# Mutations in a minibinder against an archaeal DUF99 family protein

The target is a DUF99 family protein from Archaea: MRRPIGQVKKEIRTLGLDTCNPRSVVGVIVRGGLYLDGVVSFPHAQNEPARNCAERIIELRYFPELRAMMLHDPKDQLDSKLLERVTKLPTIAISKGRPRHGRSYRVFQGKLGRIWVKTWLESPAFVKIFSVSWTIEKLPEPVRIAHLLAKQGVPRGPPMR

The starting binder is: GLSPETRELYEAIRNFYKKYGYGEFKEKDLKNKEVLFQALKILAEYSDKEDARIALKLLLKYLEENS

Structure prediction before any mutation:
């Protein structure tokens, strides 16, 4: 059972994940669209990548405060439904362009443009999360920042933890 | 030398590092993305501090402009 999304505060803590870096899944902890509270990374797992990723997320010191996850994963490397099931956090997969293999992605027309979204959240719930996190650019801040960092060629030595 | 905006970033990280005991941040470090990524991780841990938030904003902008 995932955590309820009753009240969405401006400072809701969201984990943004990006899989575009070949060495690591890159994550950022963001309060709404306001503050970057943390940066994490995990090596891509060969076996059960979504479960491994979810287990690493549960072990983060930020996890008790997280209320949602956003995932930028255009190659569909992580099963977002499994991530949601294991972490029990509402999970929204987001892409700027139409994903090549994204059968479950739907177009969402927001005030800042169109994006492609895959989620099992009811529309009112994910609209609330978006209204707080998507303030300036064509992607919500959690995935925008995660993707920015993933493109920087995140350090070669993965975390040993 | 550094542009005024880039010098502001350098000074913000350097002053932060000295204040919180992270050693010396040098101007040449602005060209090393591994060092910048580590700085970003450190600064994010202090996101409740105004000087960290200012440095974070400048660093994210710098990384975006130089990607």
């Amino acid at each position: 059972m995932r955590r309820p999304i009753g009240q969405v505060k401006k400072e809701i803590r969201t984990l943004g994940l990006d899989t575009c870096n070949p060495r690591s899944v890159v994550g950022v902890i963001v309060r709404g669209g306001l503050y970057l509270d943390g940066v994490v990374s995990f090596p891509h797992a060969q076996n059960e990548p979504a479960r491994n990723c979810a287990e690493r997320i549960i072990e983060l010191r930020y996890f008790p405060e997280l209320r949602a996850m956003m995932l930028h994963d255009p190659k569909d490397q992580l099963d977002s439904k499994l991530l949601e099931r294991v972490t029990k956090l509402p999970t929204i997969a987001i892409s700027k362009g139409r994903p090549r293999h994204g059968r479950s992605y739907r177009v969402f027309q927001g005030k800042l443009g169109r994006i492609w979204v895959k989620t099992w959240l009811e529309s009112p719930a994910f609209v609330k999360i978006f209204s707080v996190s998507w303030t300036i650019e064509k992607l919500p801040e959690p995935v925008r920042i995660a993707h920015l960092l993933a493109k920087q060629g995140v350090p070669r030595g993965p975390p040993m933890r | 030398g550094l542009s005024p905006e880039t010098r502001e970033l350098y000074e913000a990280i350097r002053n932060f590092y000295k204040k919180y005991g992270y050693g010396e941040f040098k101007e040449k470090d602005l060209k090393n993305k591994e060092v910048l990524f580590q700085a970003l991780k450190i600064l994010a841990e202090y996101s409740d501090k105004e000087d960290a938030r200012i440095a974070l904003k400048l660093l994210l902008k710098y990384l975006e402009e130089n990607s």

All structures and binding outcomes described here come from computation, and none has been measured.

1. Q: How does the binder fare with E64→I, in helix 4? A: The mutation is computed to be strongly unfavorable, so the start remains the running best. E64 forms a salt bridge with target R144 and rests against target L148. The mutant docks differently, with I64 only grazing target V39, S41 and V154. Isoleucine cannot pair with arginine, and that charge pair probably helps to orient the binder.

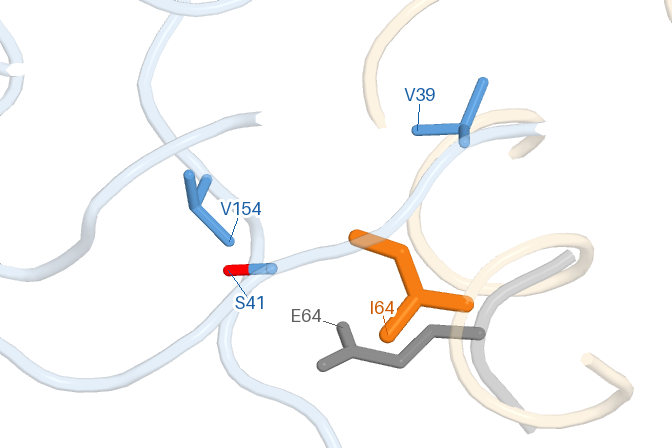
E64→I with target V39, S41 and V154, the old binder laid onto the new pose; in close-ups the old side chain is gray, the new one orange and target residues blue. Only one of the repeated predictions is pictured each time, with dashes for its possible hydrogen bonds; some don't hold up in repeat predictions, and the text doesn't count them.

2. Q: What follows from K41→H, in binder helix 3? A: This mutant is predicted to bind more tightly and becomes the running best. Lysine lies against V39 on a target strand, while histidine keeps that contact and adds target P159. A flat ring may fit these nonpolar neighbors better than a flexible, charged chain. The gain comes even though binder E45 loses its hydrogen bond to target Y62.

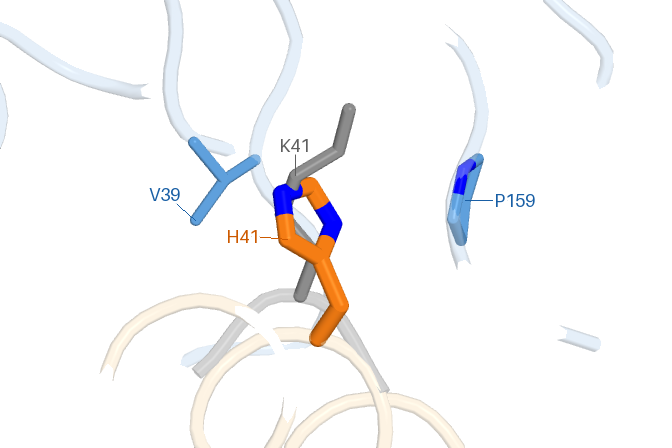
K41→H with target V39 and P159.

3. Q: What does L63→H do in binder helix 4? A: The calculation strongly disfavors it. L63 touches Q152 in a target loop and shares a backbone hydrogen bond with it. Histidine preserves both and also reaches target L148. Elsewhere, binder E45 regains its bond to target Y62, but binder K33 loses its bond to target Q152 and binder Q38 parts from target M160. A polar ring may seat this end of the helix less well.

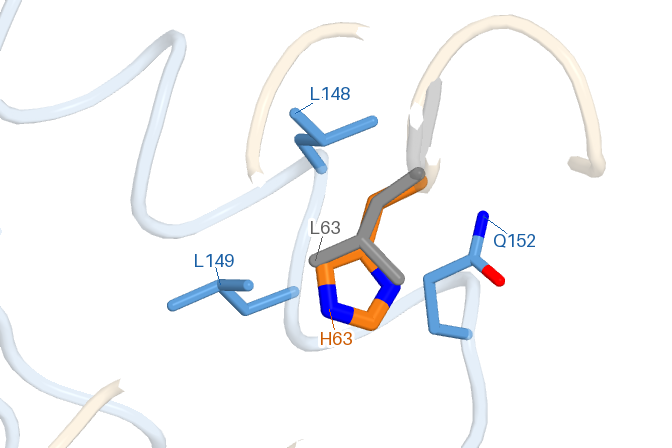
L63→H with target L148, L149 and Q152.

4. Q: How does L63→T compare with the running best? A: Much weaker binding is predicted. Threonine contacts target L148 and Q152, but leucine's backbone hydrogen bond with Q152 is gone, as is the contact between binder Q38 and target M160. Being shorter, polar and branched near the backbone, threonine is probably a poor substitute for leucine's shape.

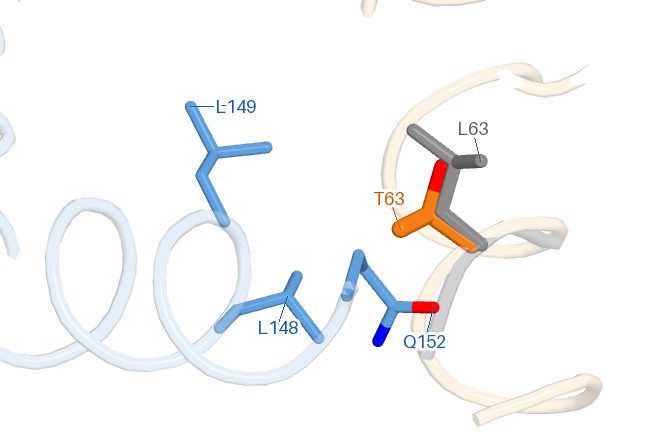
L63→T with target L148, L149 and Q152.

5. Q: What is the effect of K33→S, in binder helix 3? A: It is computed to be unfavorable. Lysine hydrogen-bonds to target Q152, whereas serine makes no lasting contact with the target, presumably because it is too short. Binder F37 picks up target L149 and binder E45 bonds to target Y62, but these additions evidently do not compensate.

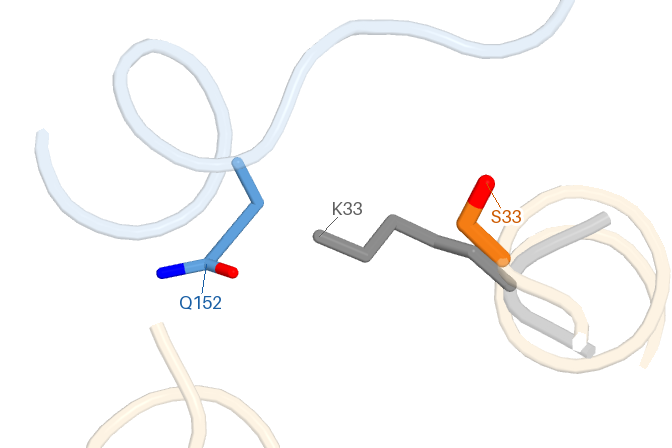
K33→S with target Q152.

6. Q: What happens with R53→M, in binder helix 4? A: This mutant is strongly disfavored by the calculation. Methionine leans on target Y35, as arginine does. However, the salt bridge between binder D48 and target R31 disappears, along with binder Q38's contact with target M160. Touching the tyrosine seems insufficient, and arginine's charged tip may help to organize the polar groups nearby.

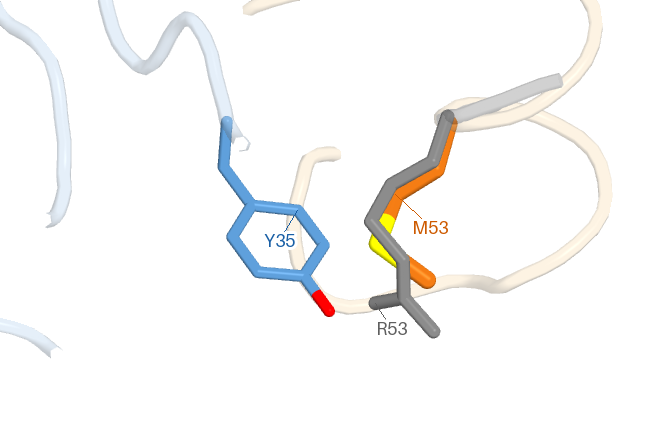
R53→M with target Y35.

7. Q: How does the design respond to A44→L, in binder helix 3? A: It is predicted to bind far more weakly. Alanine sits against target strand residues L36 and D37, and leucine extends this to G38 and V39. Meanwhile binder F37, Q38 and L40 lose touch with target V154, M160 and V39, respectively. The larger side chain probably props the helix away from the target, gaining contacts at its neighbors' expense.

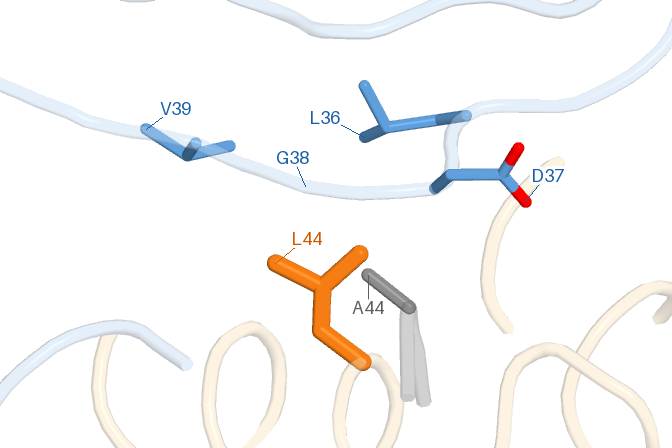
A44→L with target L36, D37, G38 and V39.

8. Q: What does E64→M do in binder helix 4? A: The change is computed to be highly unfavorable. Methionine has no charge to continue glutamate's salt bridge with target R144. The mutant cannot be placed reliably on the target, so its contacts are unknown. Together with the isoleucine mutant, this suggests that a nonpolar side chain near target L148 cannot replace the charge pair.

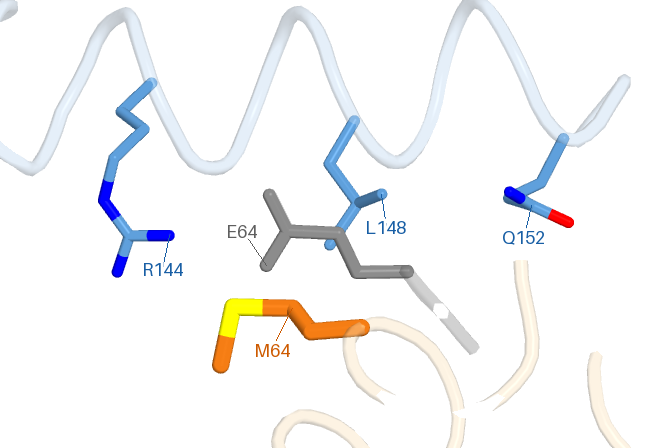
E64→M with target R144, L148 and Q152.

9. Q: How does R53→L, in binder helix 4, turn out? A: The calculation disfavors it by a wide margin. Arginine lies against target Y35, but the leucine mutant yields no dependable docked structure to compare. Since methionine also fares badly here, the position appears to need arginine's reach or polar end more than a purely hydrophobic surface.

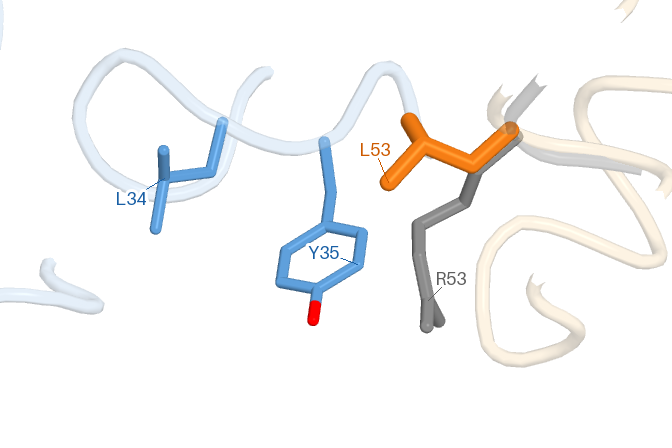
R53→L with target L34 and Y35.

10. Q: What comes of H41→V, in binder helix 3? A: Binding is predicted to be weaker, and histidine stays. Valine holds on to target V39 but misses P159, while binder E45 recovers its hydrogen bond to target Y62. Lysine shows the same pattern, which supports the idea that histidine's advantage lies in reaching beyond V39 toward the target's C-terminal tail.

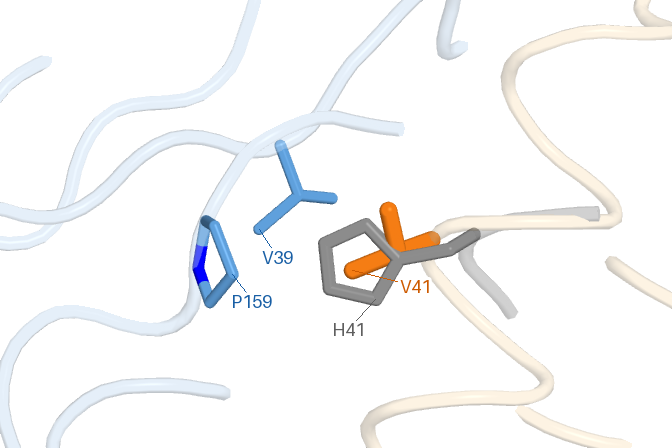
H41→V with target V39 and P159.

11. Q: What is the result of F37→I, in binder helix 3? A: It is strongly disfavored by the calculation. Isoleucine meets the same target loop residues as phenylalanine: Q152, V154 and P155. Yet binder L63 loses its backbone hydrogen bond with target Q152, and binder Q38 leaves target M160. The broad aromatic ring probably fills this site in a way that a smaller, branched side chain cannot.

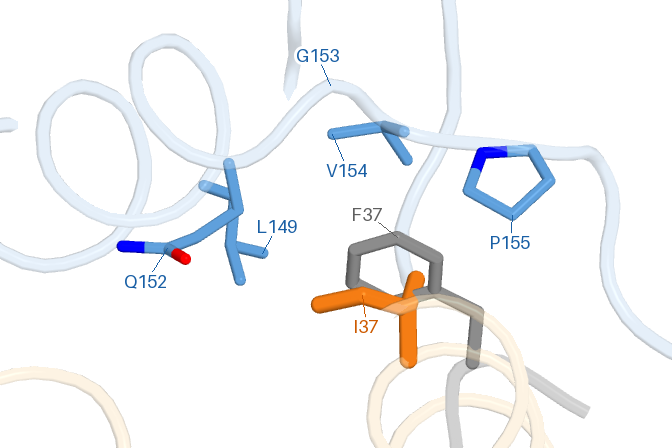
F37→I with target L149, Q152, G153, V154 and P155.

12. Q: How does Y22→W, in a binder loop, affect the design? A: The mutation is computed to be roughly neutral and is not carried forward. Tyrosine's hydrogen bond to target R161 gives way to tryptophan resting against that residue. Binder H41 gains contacts with target R156 and G157, including a hydrogen bond to the R156 backbone, while binder F37 and Q38 lose target V154 and M160, respectively. The gains and losses plausibly cancel.

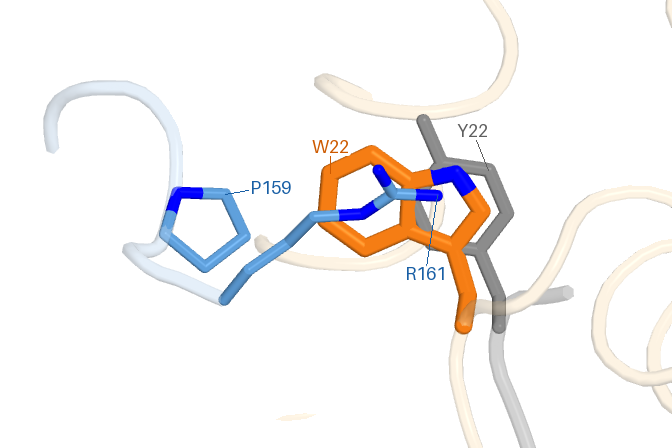
Y22→W with target P159 and R161.

13. Q: What happens with L40→K, in binder helix 3? A: The mutant is predicted to bind much more weakly. Leucine occupies a hydrophobic patch formed by target L36, V39 and L149. With lysine, no trustworthy arrangement of the complex emerges. A likely reason is the cost of burying a positive charge among side chains that cannot balance it.

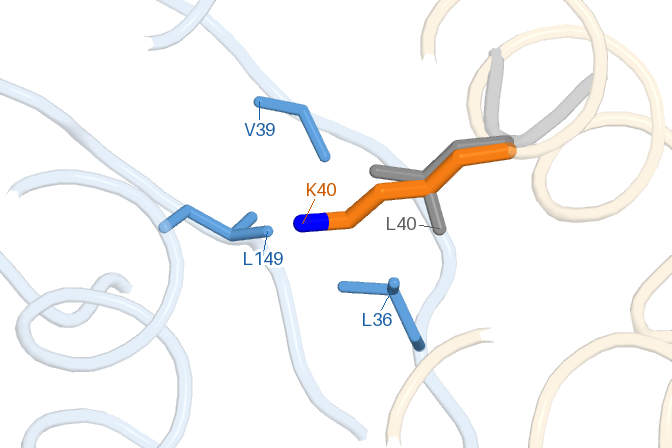
L40→K laid onto the earlier design's pose, with target L36, V39 and L149.

14. Q: How does the binder fare with F37→E, in helix 3? A: This mutation is computed to be very unfavorable. Phenylalanine nestles against target Q152, V154 and P155, while the glutamate mutant's placement is too uncertain to interpret. Glutamate removes the ring and brings a charge to a largely nonpolar site. As with isoleucine, losing the aromatic surface may be much of the problem.

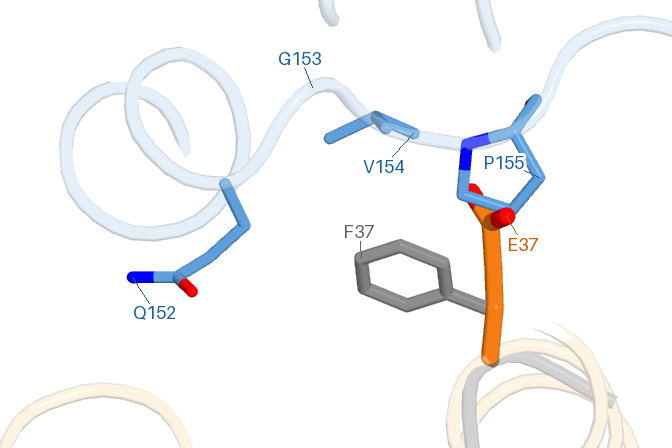
F37→E laid onto the earlier design's pose, with target Q152, G153, V154 and P155.

15. Q: What follows from L63→A, in binder helix 4? A: Far weaker binding is predicted. Alanine retains both the contact and the backbone hydrogen bond with target Q152. The losses lie elsewhere: binder K33's hydrogen bond to target Q152, binder Q38's contact with target M160, and binder L60's with target I145. Histidine, threonine and alanine all fall well short, so leucine's nonpolar bulk probably supports the surrounding interface.

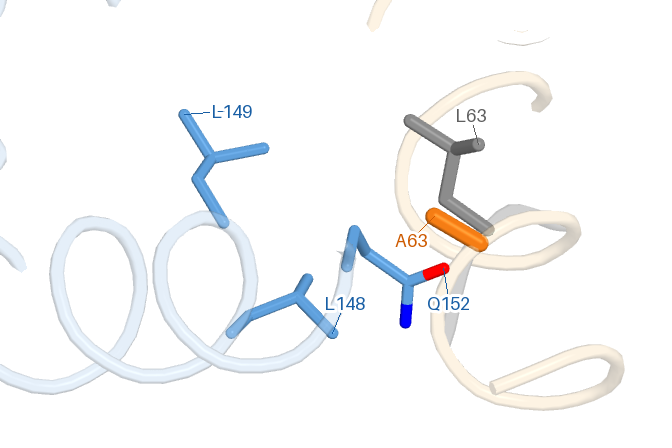
L63→A with target L148, L149 and Q152.

16. Q: What does S47→A do in the binder loop after helix 3? A: The calculation heavily disfavors it. Serine hydrogen-bonds to target R31 and D37, whereas alanine merely touches D37. Binder Q38 also loses target M160. The two side chains differ only by a hydroxyl, which appears to fasten this loop to the charged residues on the target's strands.

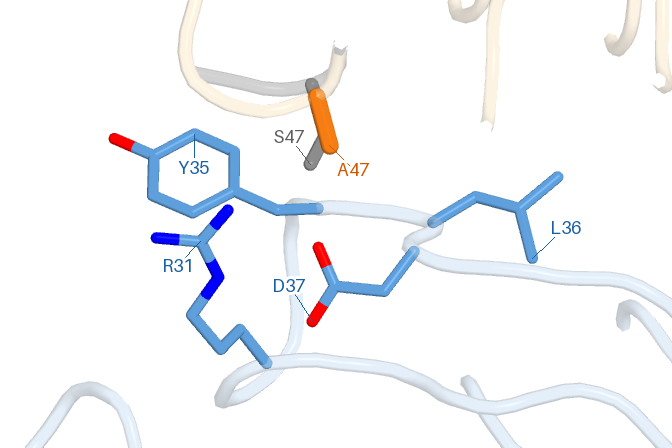
S47→A with target R31, Y35, L36 and D37.

17. Q: What is the effect of L56→Q, in binder helix 4? A: The mutation is favored by the calculation and joins H41 in the running best. Glutamine keeps leucine's contact with target L36 and adds a hydrogen bond to that residue's backbone. Binder R53 also gains a hydrogen bond to target Y35, although it now lies near the like-charged target R31. The amide probably satisfies an exposed backbone group on the strand, which leucine cannot do.

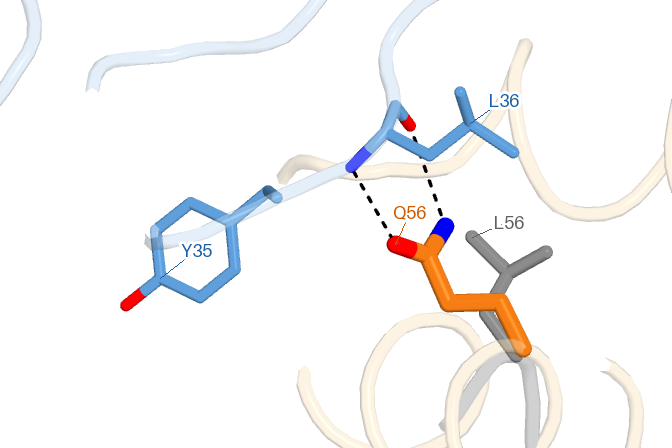
L56→Q with target Y35 and L36.

18. Q: How does L40→A, in binder helix 3, turn out? A: It is computed to be favorable, making this mutant the running best. Of leucine's target partners L36, V39 and L149, alanine keeps only L149, but binder F37 now reaches target V26 and L149. Binder K33 and L63 lose their hydrogen bonds with target Q152 while staying in contact with it. The small side chain may leave room for the phenylalanine ring to settle deeper.

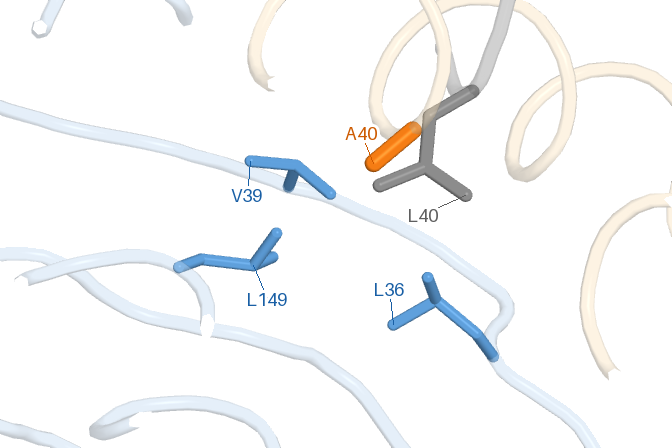
L40→A with target L36, V39 and L149.

19. Q: What comes of A40→I, in binder helix 3? A: The mutant is predicted to bind more weakly, so alanine stays. Isoleucine touches target L36 instead of L149. Binder K33 regains its hydrogen bond to target Q152, and binder H41 and L60 pick up target P159 and L148, respectively. However, binder F37 loses target V26, which fits the idea that bulk at position 40 keeps the ring from its preferred seat.

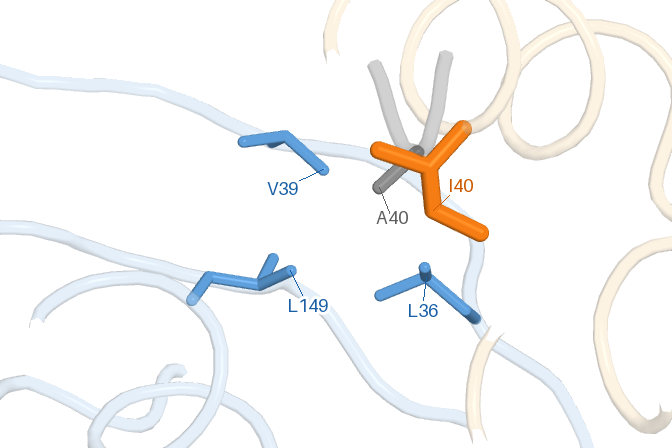
A40→I with target L36, V39 and L149.

The best design overall carries K41→H, L56→Q and L40→A, and is predicted to bind far more tightly than the start. Its sequence is: GLSPETRELYEAIRNFYKKYGYGEFKEKDLKNKEVLFQAAHILAEYSDKEDARIAQKLLLKYLEENS

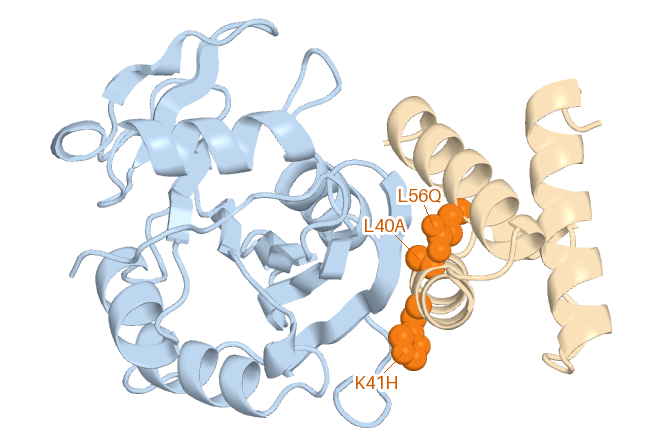
The whole final complex, with the target pale blue, the binder pale orange and the side chains that differ from the start as orange spheres.

The predictions favor a binder whose helix 3 lies close against the target and presents an aromatic ring at position 37. In the confidently modelled final complex, binder F37 meets target V26, V39, L149, Q152, V154, P155 and M160. Alanine is preferred at binder positions 40 and 44, apparently because it permits that close approach. Histidine is the best of the residues tried at 41, where it ends up against target V39 and M160, and lysine is preferred to serine at 33, beside target Q152.

Around this center, the predictions favor specific polar partners. Binder S47 offers a hydroxyl to target R31 and D37, binder Q56 an amide to the backbone of target L36, binder R53 a long polar side chain to target Y35, and binder E64 a negative charge to target R144. Position 63 does best with leucine. The changes to avoid, by these calculations, are added bulk at 40 or 44, charge at 37 or 40, loss of the ring at 37, smaller or polar residues at 63, and nonpolar replacements at 47, 53 or 64.